# Mutating a nanobody against a sporulation protein

The target was a sporulation protein from *Evtepia gabavorous*, possibly a single domain of it.

Target sequence: MKLILQSTLRSLGITEKYAGFSLAVTAISLCFERPSRLRSVTKEVYWETAELHGCNRSDVERNIRTVIHHAWKVNRPGLQALSEYPLLAPPSVSDFLQIMVSHLKKAMLPIQGTNAG

Starting nanobody, numbered sequentially along the chain: QVQLVESGGGLVQPGGSLRLSCAASGFTVDLLSMAWFRQAPGKEREGVSWLNGDTDSTTYVDSVKDRFTISRHNANNTVYLQMNMLKPEDTAIYYCAAAGHYRNDLSPETFRYWGQGTQVTVSS

The two are predicted to dock like this:
Amino acid sequence: MKLILQSTLRSLGITEKYAGFSLAVTAISLCFERPSRLRSVTKEVYWETAELHGCNRSDVERNIRTVIHHAWKVNRPGLQALSEYPLLAPPSVSDFLQIMVSHLKKAMLPIQGTNAG
Amino acid sequence: QVQLVESGGGLVQPGGSLRLSCAASGFTVDLLSMAWFRQAPGKEREGVSWLNGDTDSTTYVDSVKDRFTISRHNANNTVYLQMNMLKPEDTAIYYCAAAGHYRNDLSPETFRYWGQGTQVTVSS
């Protein structure tokens, strides 16, 4: 999962030089593990991501939003290709997390046969 | 609640090998940068090896290059330090540590989470 996630982010221009890269990888991984977290990203995602990375919750949202806007600027067609819906503006952090989780689930369905606990 | 638990230390003869384990809980080991530090008696804690959480690149202090290997095994949520050709100067308490945010810096103040340490003694 993480390799596909990182490769997808890099294809959007979201690379390791952005603080938002590590935060996005963590936030998306948390949502992939338990999709119900998408119902309240501030409570279920930002706080846990912030705790793991030693920053505050607003840093998580701000840095992920920055890399979303960068991806919109440098590879809007790539970002649109991941979305099931037309994107008329850069997606919110919450919407981006949902787009990425949905993409990862589709990309992994034929391969996912492990007995994960 | 993040926990790191080291194991695998012990007494070994010069030239021998040990594999240290760092079992992580409260996060998946591939989400953070992971590192090994060591502290010899009367000395400051120093970085030994570092695994970048974003790039998977590895870094080693010069004194252990080509002898030590850091690795990550996601299936059991564990980071290892394989130590070969051990020398008496490798004697220390070895600590596993984790940090968020990319850091190409082995200094202890950049790492947020620490294990309790495991003793490695290299003596004949």
């Amino acid at each position: 999962m993480k390799l596909i996630l990182q490769s997808t982010l890099r294809s959007l221009g979201i690379t390791e030089k952005y603080a938002g890269f590590s935060l996005a990888v963590t936030a998306i991984s948390l949502c992939f593990e338990r999709p119900s977290r998408l119902r309240s990203v501030t409570k279920e995602v930002y706080w846990e991501t912030a705790e793991l990375h030693g920053c505050n919750r607003s840093d998580v949202e701000r840095n992920i939003r920055t890399v979303i806007h960068h991806a919109w600027k440098v590879n809007r067609p790539g970002l649109q290709a991941l979305s099931e819906y037309p994107l008329l503006a850069p997606p919110s952090v919450s919407d981006f997390l949902q787009i990425m989780v949905s993409h990862l689930k589709k990309a992994m369905l034929p391969i996912q046969g492990t007995n994960a606990g | 609640q993040v926990q790191l638990v080291e194991s695998g230390g012990g007494l070994v003869q010069p030239g021998g090998s040990l594999r240290l384990s760092c079992a992580a809980s409260g996060f998946t080991v591939d989400l953070l940068s992971m590192a090994w530090f060591r502290q010899a008696p009367g000395k400051e804690r120093e970085g030994v090896s570092w695994l970048n959480g974003d790039t998977d690149s590895t870094t080693y202090v010069d004194s252990v290059k080509d002898r030590f290997t850091i690795s990550r095994h996601n299936a059991n949520n564990t980071v290892y330090l394989q130590m070969n050709m051990l020398k008496p100067e490798d004697t220390a308490i070895y600590y596993c540590a984790a940090a968020g945010h990319y850091r190409n810096d082995l200094s202890p103040e950049t790492f947020r989470y620490w294990g309790q340490g495991t003793q490695v003694t290299v003596s004949s």

All structures and binding outcomes here were computed, and none was checked by experiment.

## R112N

In the starting binder, the first working design, CDR3 residue Arg112 formed a salt bridge with the target's Glu51, hydrogen-bonded to its backbone and lay against Gly54. With R112N, predicted binding deteriorated. The variant could not be placed reliably and was dropped. Asparagine is short and neutral, so it probably could not replace arginine's reach and charge.

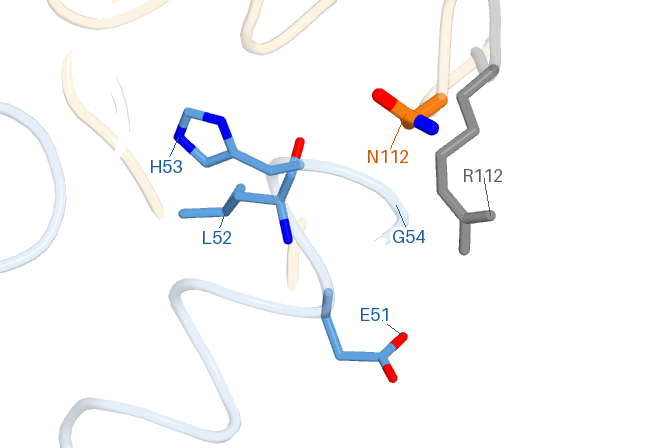
R112N beside target Glu51, Leu52, His53 and Gly54, with the old side chain gray, the new one orange and target residues blue. Dashes in these pictures mark polar contacts in a single prediction; the description keeps to bonds found in a majority of the models.

## D30N+T55H

Binder Asp30, in CDR1, rested against the target's Lys2 and made a backbone hydrogen bond to it, while CDR2 residue Thr55 touched the target's Glu16. The D30N+T55H variant was predicted to be a weaker binder than the working design and was set aside. Its position was uncertain. Removing a negative charge near a lysine may have hurt, but so may the bulkier histidine.

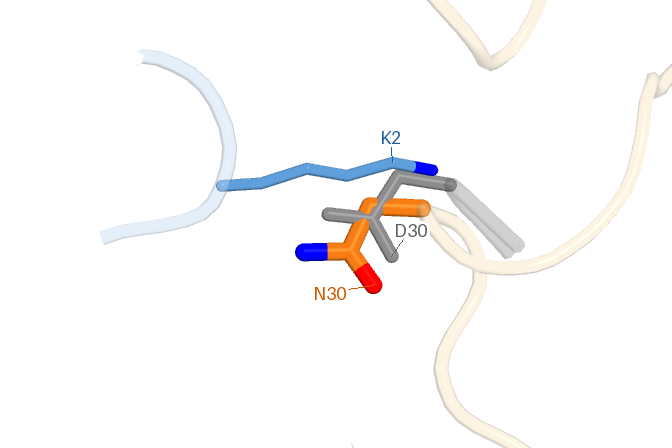
D30N beside target Lys2.

## H101I+N104T+Y113K

In the binder's CDR3, His101 grazed the target's Ser22 and His53, Asn104 had no lasting contact, and Tyr113 lay against the target's Leu52 and hydrogen-bonded to the Glu51 backbone. With all three mutations, the modelled complex was more stable, and this variant became the working design.

Lys113 formed salt bridges with the target's Glu48 and Glu51, Ile101 met its Lys2, and Thr104 still made no steady contact. The binder also shifted: its Val2 reached target Glu48 and its Phe27 reached target Thr26, while its Asp54 left target Glu16 and Phe21, and its Arg112 lost the backbone hydrogen bond. Placing a positive charge between two glutamates is a plausible source of the gain, although the mutations were not tested separately.

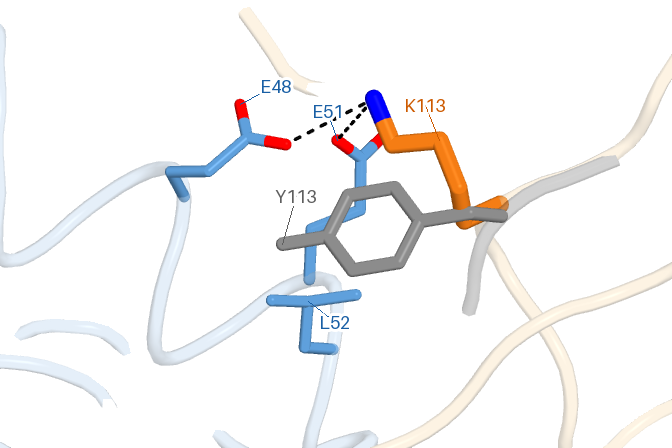
Y113K near target Glu48, Glu51 and Leu52, with the old binder overlaid on the new pose.

## G26Y+Y102W

Binder Gly26, in CDR1, only brushed the target's Leu30 and Arg37. Tyr102, in CDR3, hydrogen-bonded to the target's Gln6 and sat against Phe21 and Ser22. The predicted interaction of the double mutant lost much of the working design's strength, and no dependable arrangement emerged. Both mutations added bulk and tryptophan lacks tyrosine's hydroxyl, so either site could have been responsible. Neither change was kept.

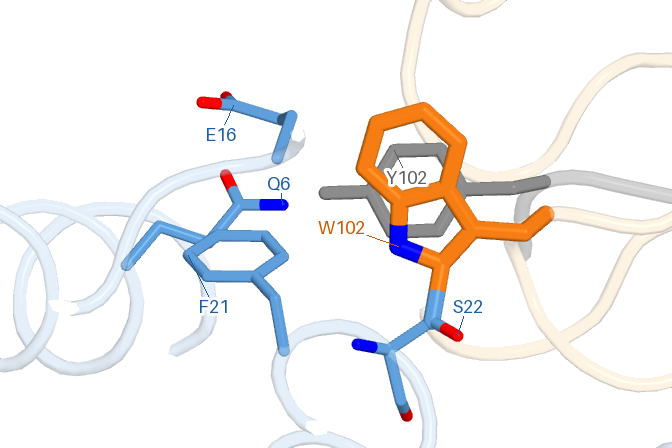
Y102W near target Gln6, Glu16, Phe21 and Ser22.

## I101L+R103F

In CDR3, binder Ile101 touched the target's Lys2, and Arg103 hydrogen-bonded to the backbone of the target's Leu52. When I101L+R103F was introduced, the predicted complex was about as tight as before, so the working design stayed. Leu101 only skimmed target Lys2 and Gln6, and Phe103 skimmed His53. The original contacts were apparently dispensable, unless the two effects offset each other.

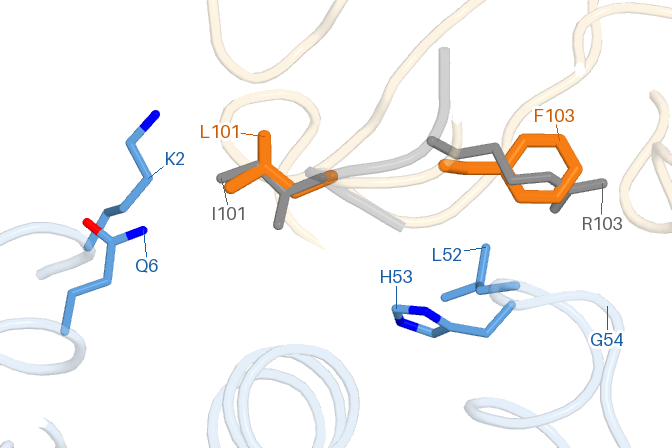
I101L and R103F near target Lys2, Gln6, Leu52 and His53.

## K113D

Binder Lys113 paired with the target's Glu48 and Glu51. On mutation to aspartate, predicted binding deteriorated sharply. The variant found no well-defined position and was discarded. This single mutation replaced two salt bridges with likely repulsion, suggesting that the acidic patch favors a positive partner.

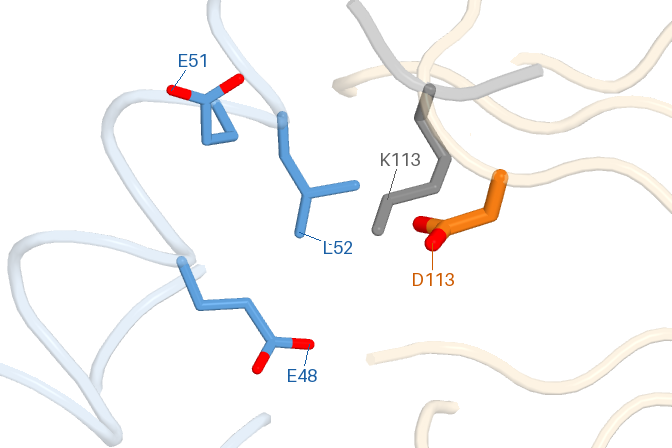
K113D near target Glu48, Glu51 and Leu52.

## D30W+R103G+R112Y

Binder Asp30 by now had a salt bridge with the target's Lys2, Arg103 bonded to the target's Leu52 backbone, and Arg112 lay against its Glu51 and Gly54. The triple mutant was predicted to be a far weaker binder and was rejected. It could not be positioned with confidence. Three charges disappeared, two large rings arrived and glycine probably loosened CDR3, leaving no single cause identifiable.

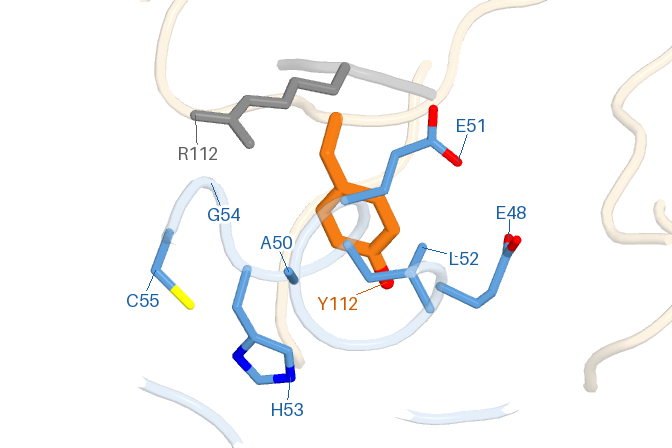
R112Y near target Glu51, Leu52, His53 and Gly54, with the variant overlaid on the earlier pose.

## Y102R

Binder Tyr102 offered its hydroxyl to the target's Gln6 and its ring to Phe21 and Ser22. With arginine there, the modelled complex was much less stable and had no trustworthy geometry, so tyrosine stayed. Arginine can donate hydrogen bonds, but its flexible, charged side chain probably fits this surface poorly. Since tryptophan had also featured in a losing variant, the site may need tyrosine's particular shape and polarity.

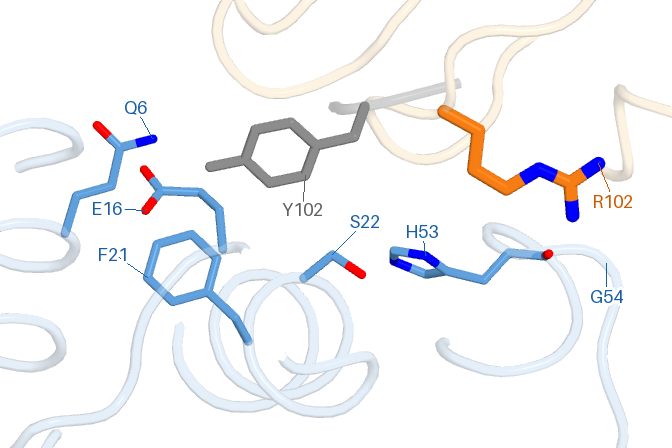
Y102R near target Gln6, Phe21 and Ser22, with the variant overlaid on the earlier pose.

## T28S+D54F

Binder Thr28, in CDR1, was in marginal contact with the target's Glu33, as was CDR2 residue Asp54 with the target's Lys2 and Gln6. The predicted interaction lost a great deal of strength with T28S+D54F, and the variant, whose placement was unresolved, was dropped. Such faint contacts do not explain the loss, though a large hydrophobic ring may suit these polar surroundings badly.

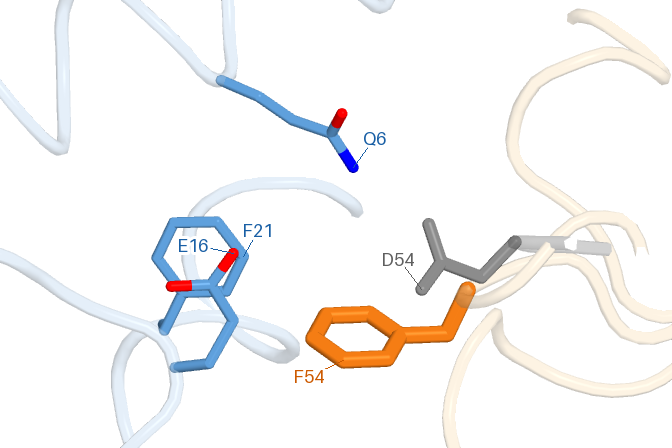
D54F near target Gln6, Glu16 and Phe21.

## D54E

This mutation lengthened binder Asp54, at the fringe of the target's Lys2 and Gln6, by one methylene group while keeping its charge. When it was introduced, the predicted complex was weaker, and aspartate was retained. Glu54 came close to the target's Glu16, so the extra reach probably brought repulsion. Both replacements tried here were larger than aspartate, hinting that a short side chain fits better.

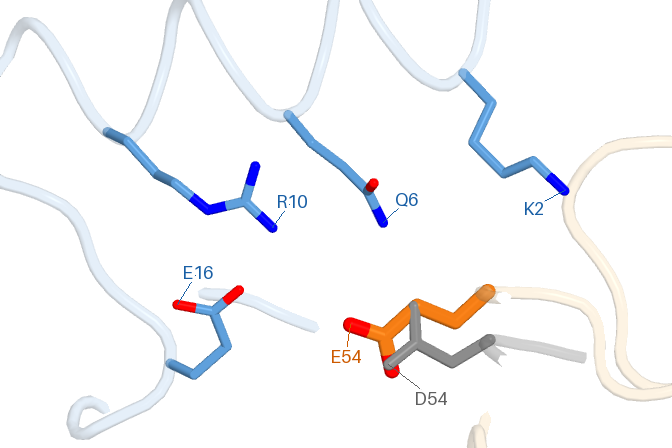
D54E near target Lys2, Gln6, Arg10 and Glu16.

## G26R+R103Y

Binder Gly26 lay at the edge of the target's Leu30 and Arg37, and Arg103 held its hydrogen bond to the target's Leu52 backbone. With G26R+R103Y, predicted binding fell steeply. No reliable complex was obtained, and the variant was abandoned. An aromatic residue had already been tolerated at 103, so suspicion falls on position 26. As with tyrosine there, a large side chain may have crowded the site or strained the loop.

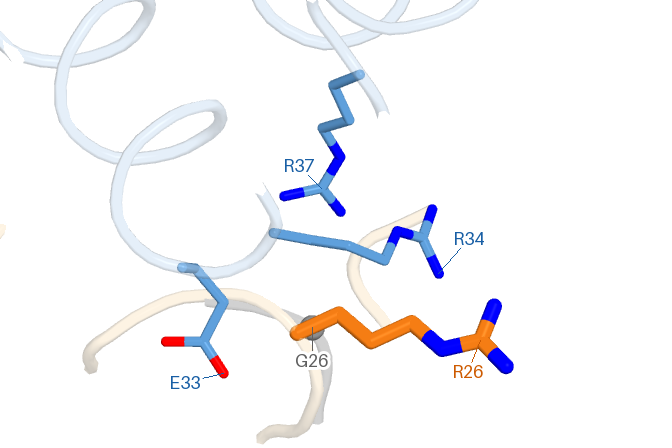
G26R near target Glu33, Arg34 and Arg37.

## A98V+K113W

Binder Ala98, at the base of CDR3, just reached the target's Leu52, while Lys113 bridged its Glu48 and Glu51. The A98V+K113W variant was predicted to bind far more weakly than the working design and was not kept. Its orientation was uncertain. Tryptophan cannot form salt bridges, which fits the result with K113D, but the branched valine may also have contributed.

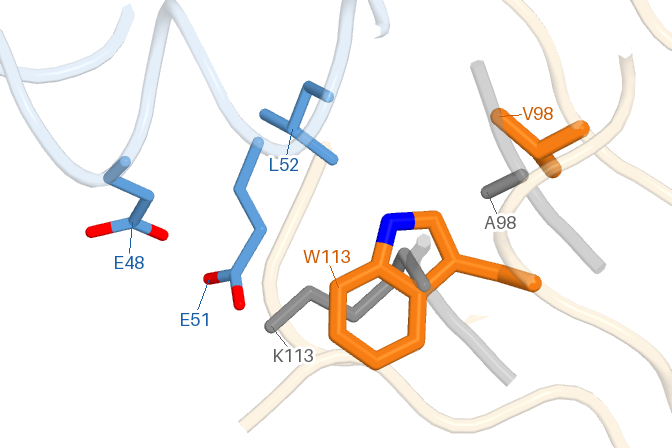
K113W and A98V near target Glu48, Glu51 and Leu52.

## G100T

Binder Gly100, in CDR3, made a backbone-to-backbone hydrogen bond with the target's Leu52. Once it became threonine, the modelled complex was more stable, and G100T joined the working design.

Thr100 nestled against the target's His53, which binder Tyr102 now touched too. Binder Gly26 gained a backbone hydrogen bond to target Arg37, and binder Phe27 replaced Leu32 against target Leu52. The binder's Gly53 lost its hydrogen bond to target Lys2, but framework Arg72 no longer sat near that like charge. The small branched side chain probably filled spare room and may have steadied the loop.

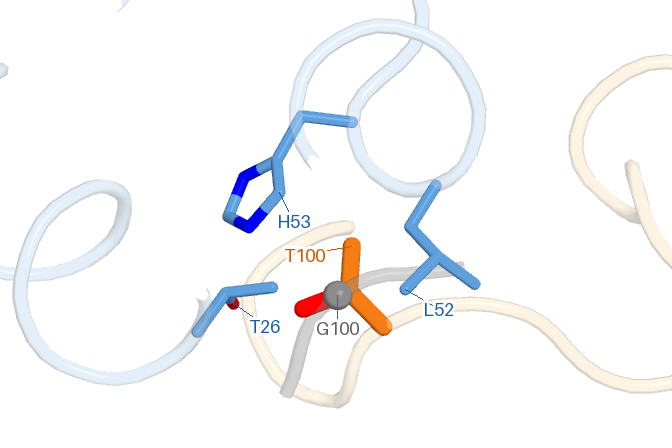
G100T near target Thr26, Leu52 and His53.

## F27W+Y102F

Binder Phe27, in CDR1, rested on the target's Thr26, Ser29, Leu30 and Leu52. Tyr102 hydrogen-bonded to the target's Gln6 and contacted Phe21, Ser22, Val25 and His53. The variant's predicted interaction was much weaker, and both original residues stayed.

Trp27 reached only the same partners as phenylalanine, while Phe102 lost Gln6 and His53. Binder Leu31 moved from target Val25 to Met1, binder Gly53 regained its bond to target Lys2, and binder Arg72 again approached that lysine. The missing hydroxyl is a likely cause, consistent with the other mutations at 102, though the larger ring at 27 cannot be excluded.

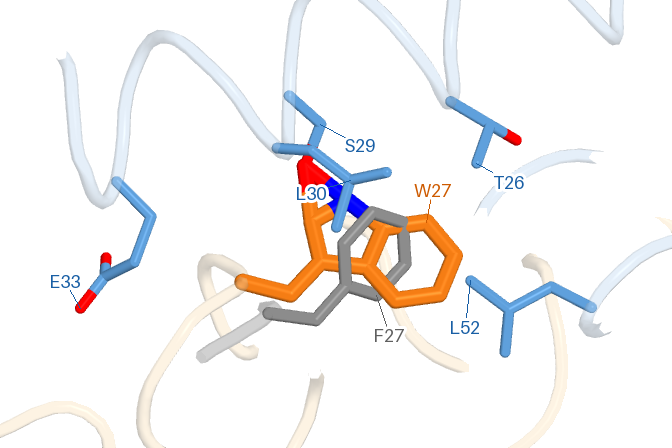
F27W near target Thr26, Ser29, Leu30 and Leu52.

## L32F

Binder Leu32, in CDR1, now made only glancing contact with the target's Leu52. When L32F was introduced, the predicted complex was far weaker and its arrangement was unclear, so leucine remained. The contacts offer little explanation. Leucine may support neighboring loop residues in a way that a rigid ring cannot.

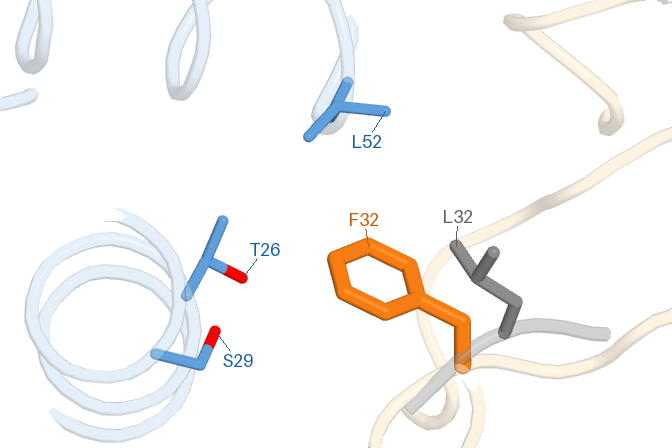
L32F near target Thr26, Ser29 and Leu52.

## L31G+G53E+K113T

Binder Leu31, in CDR1, leaned on the target's Lys2 and Val25, and CDR2 residue Gly53 grazed that lysine. Lys113 paired with the target's Glu48 and touched Leu52. With the three mutations, predicted binding deteriorated greatly, and the variant had no settled position and was discarded. Losing a hydrophobic contact, losing a salt bridge and adding a charged side chain in place of glycine could each have mattered.

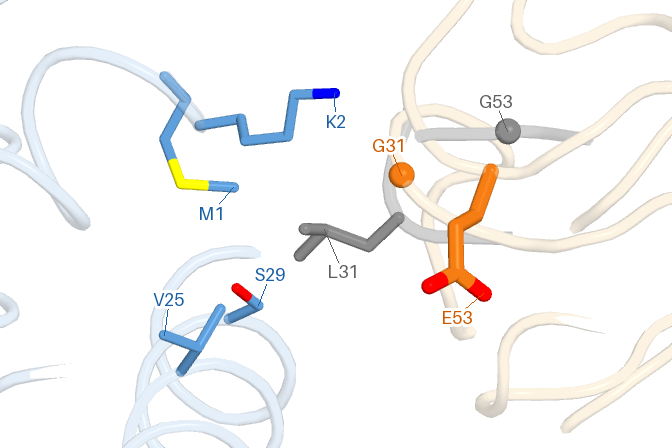
L31G and G53E near target Met1, Lys2 and Val25, with the variant overlaid on the earlier pose.

## D30S+L32S+R112K

Binder Asp30 held its salt bridge and backbone hydrogen bond with the target's Lys2, Leu32 brushed the target's Leu52, and Arg112 lay along its Glu51. This variant was predicted to be a much weaker binder and was rejected. It lacked a credible binding position. Keeping a positive charge at 112 was not enough in this combination, although the two serines may have caused the loss by removing an acidic group and a hydrophobic one.

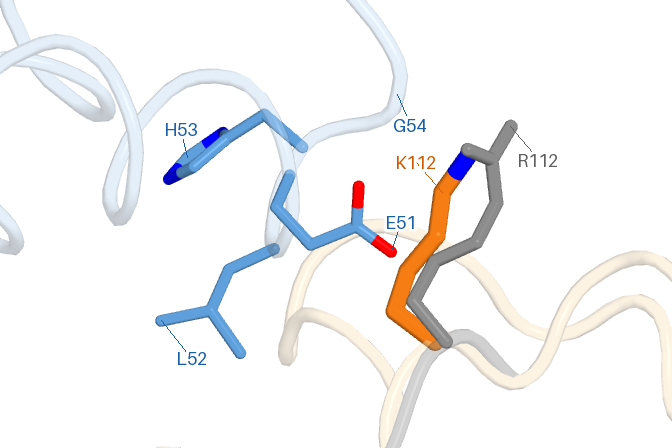
R112K near target Glu51, Leu52, His53 and Gly54, with the variant overlaid on the earlier pose.

## D30E+R103K

Binder Asp30 was still paired with the target's Lys2, and Arg103 now hydrogen-bonded to the backbone of the target's His53. With D30E+R103K, the modelled complex was more stable, and the variant became the working design.

Lys103 kept the backbone bond, whereas Glu30 gave up the salt bridge and only skimmed target Met1 and Lys2. Binder Thr28 gained contact with target Met1 and binder Arg112 with target Leu52, while binder Tyr102 left His53. Both charges were conserved, but the contacts do not clearly explain the gain or assign it to either mutation.

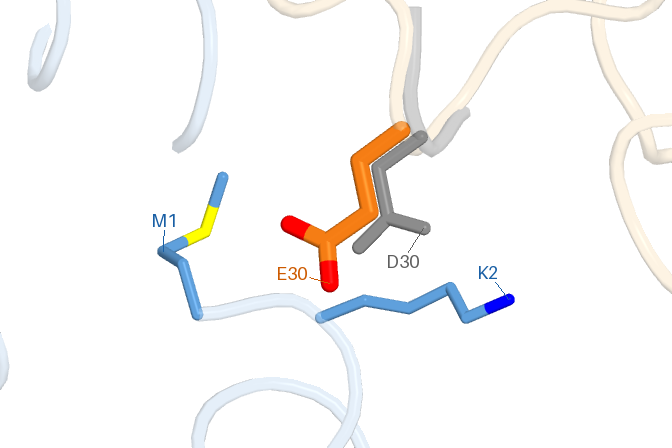
D30E beside target Met1 and Lys2.

## The final design and what the target favors

The best design carried D30E+G100T+H101I+R103K+N104T+Y113K. It was predicted to bind far better than the starting nanobody, with a confidently modelled interface.

Final sequence: QVQLVESGGGLVQPGGSLRLSCAASGFTVELLSMAWFRQAPGKEREGVSWLNGDTDSTTYVDSVKDRFTISRHNANNTVYLQMNMLKPEDTAIYYCAAATIYKTDLSPETFRKWGQGTQVTVSS

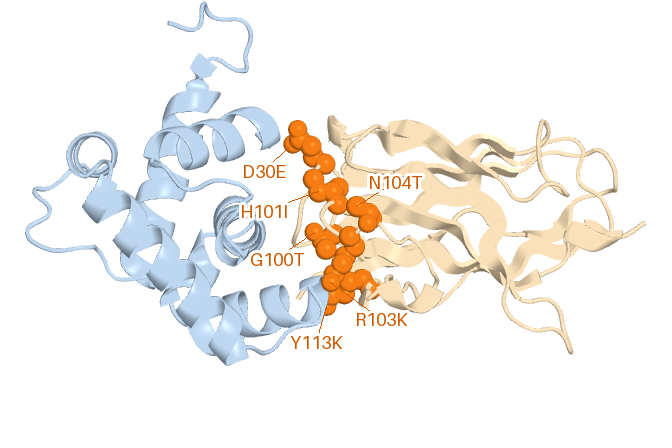
The whole final complex, with the target pale blue, the binder pale orange and side chains that differ from the start shown as orange spheres.

The predictions favored long, positive binder side chains at the target's acidic patch, with Arg112 paired to Glu51 and Lys113 to Glu48. They also favored tyrosine at binder position 102, its ring against target Phe21, Ser22 and Val25 and its hydroxyl available to Gln6. A small threonine at 100 suited the space beside target His53.

In CDR1, the final model used hydrophobic Phe27 against target Thr26, Ser29, Leu30 and Leu52, and Leu31 against target Lys2 and Val25. Backbone hydrogen bonds from binder Val2 to target Glu48 and from binder Gly26 to target Arg37 added support. Binder positions 101 and 103 appeared more tolerant. An acidic residue at 30 was compatible with the best predictions even without a salt bridge, although this position was never mutated alone.

The predictions argued against a negative charge at binder position 113, a short neutral residue at 112, replacing Tyr102, or extending an acid from 54 toward target Glu16. They also discouraged a ring at 32 and, less certainly, bulk at 26, even though the original residues there had only light contact with the target when mutated.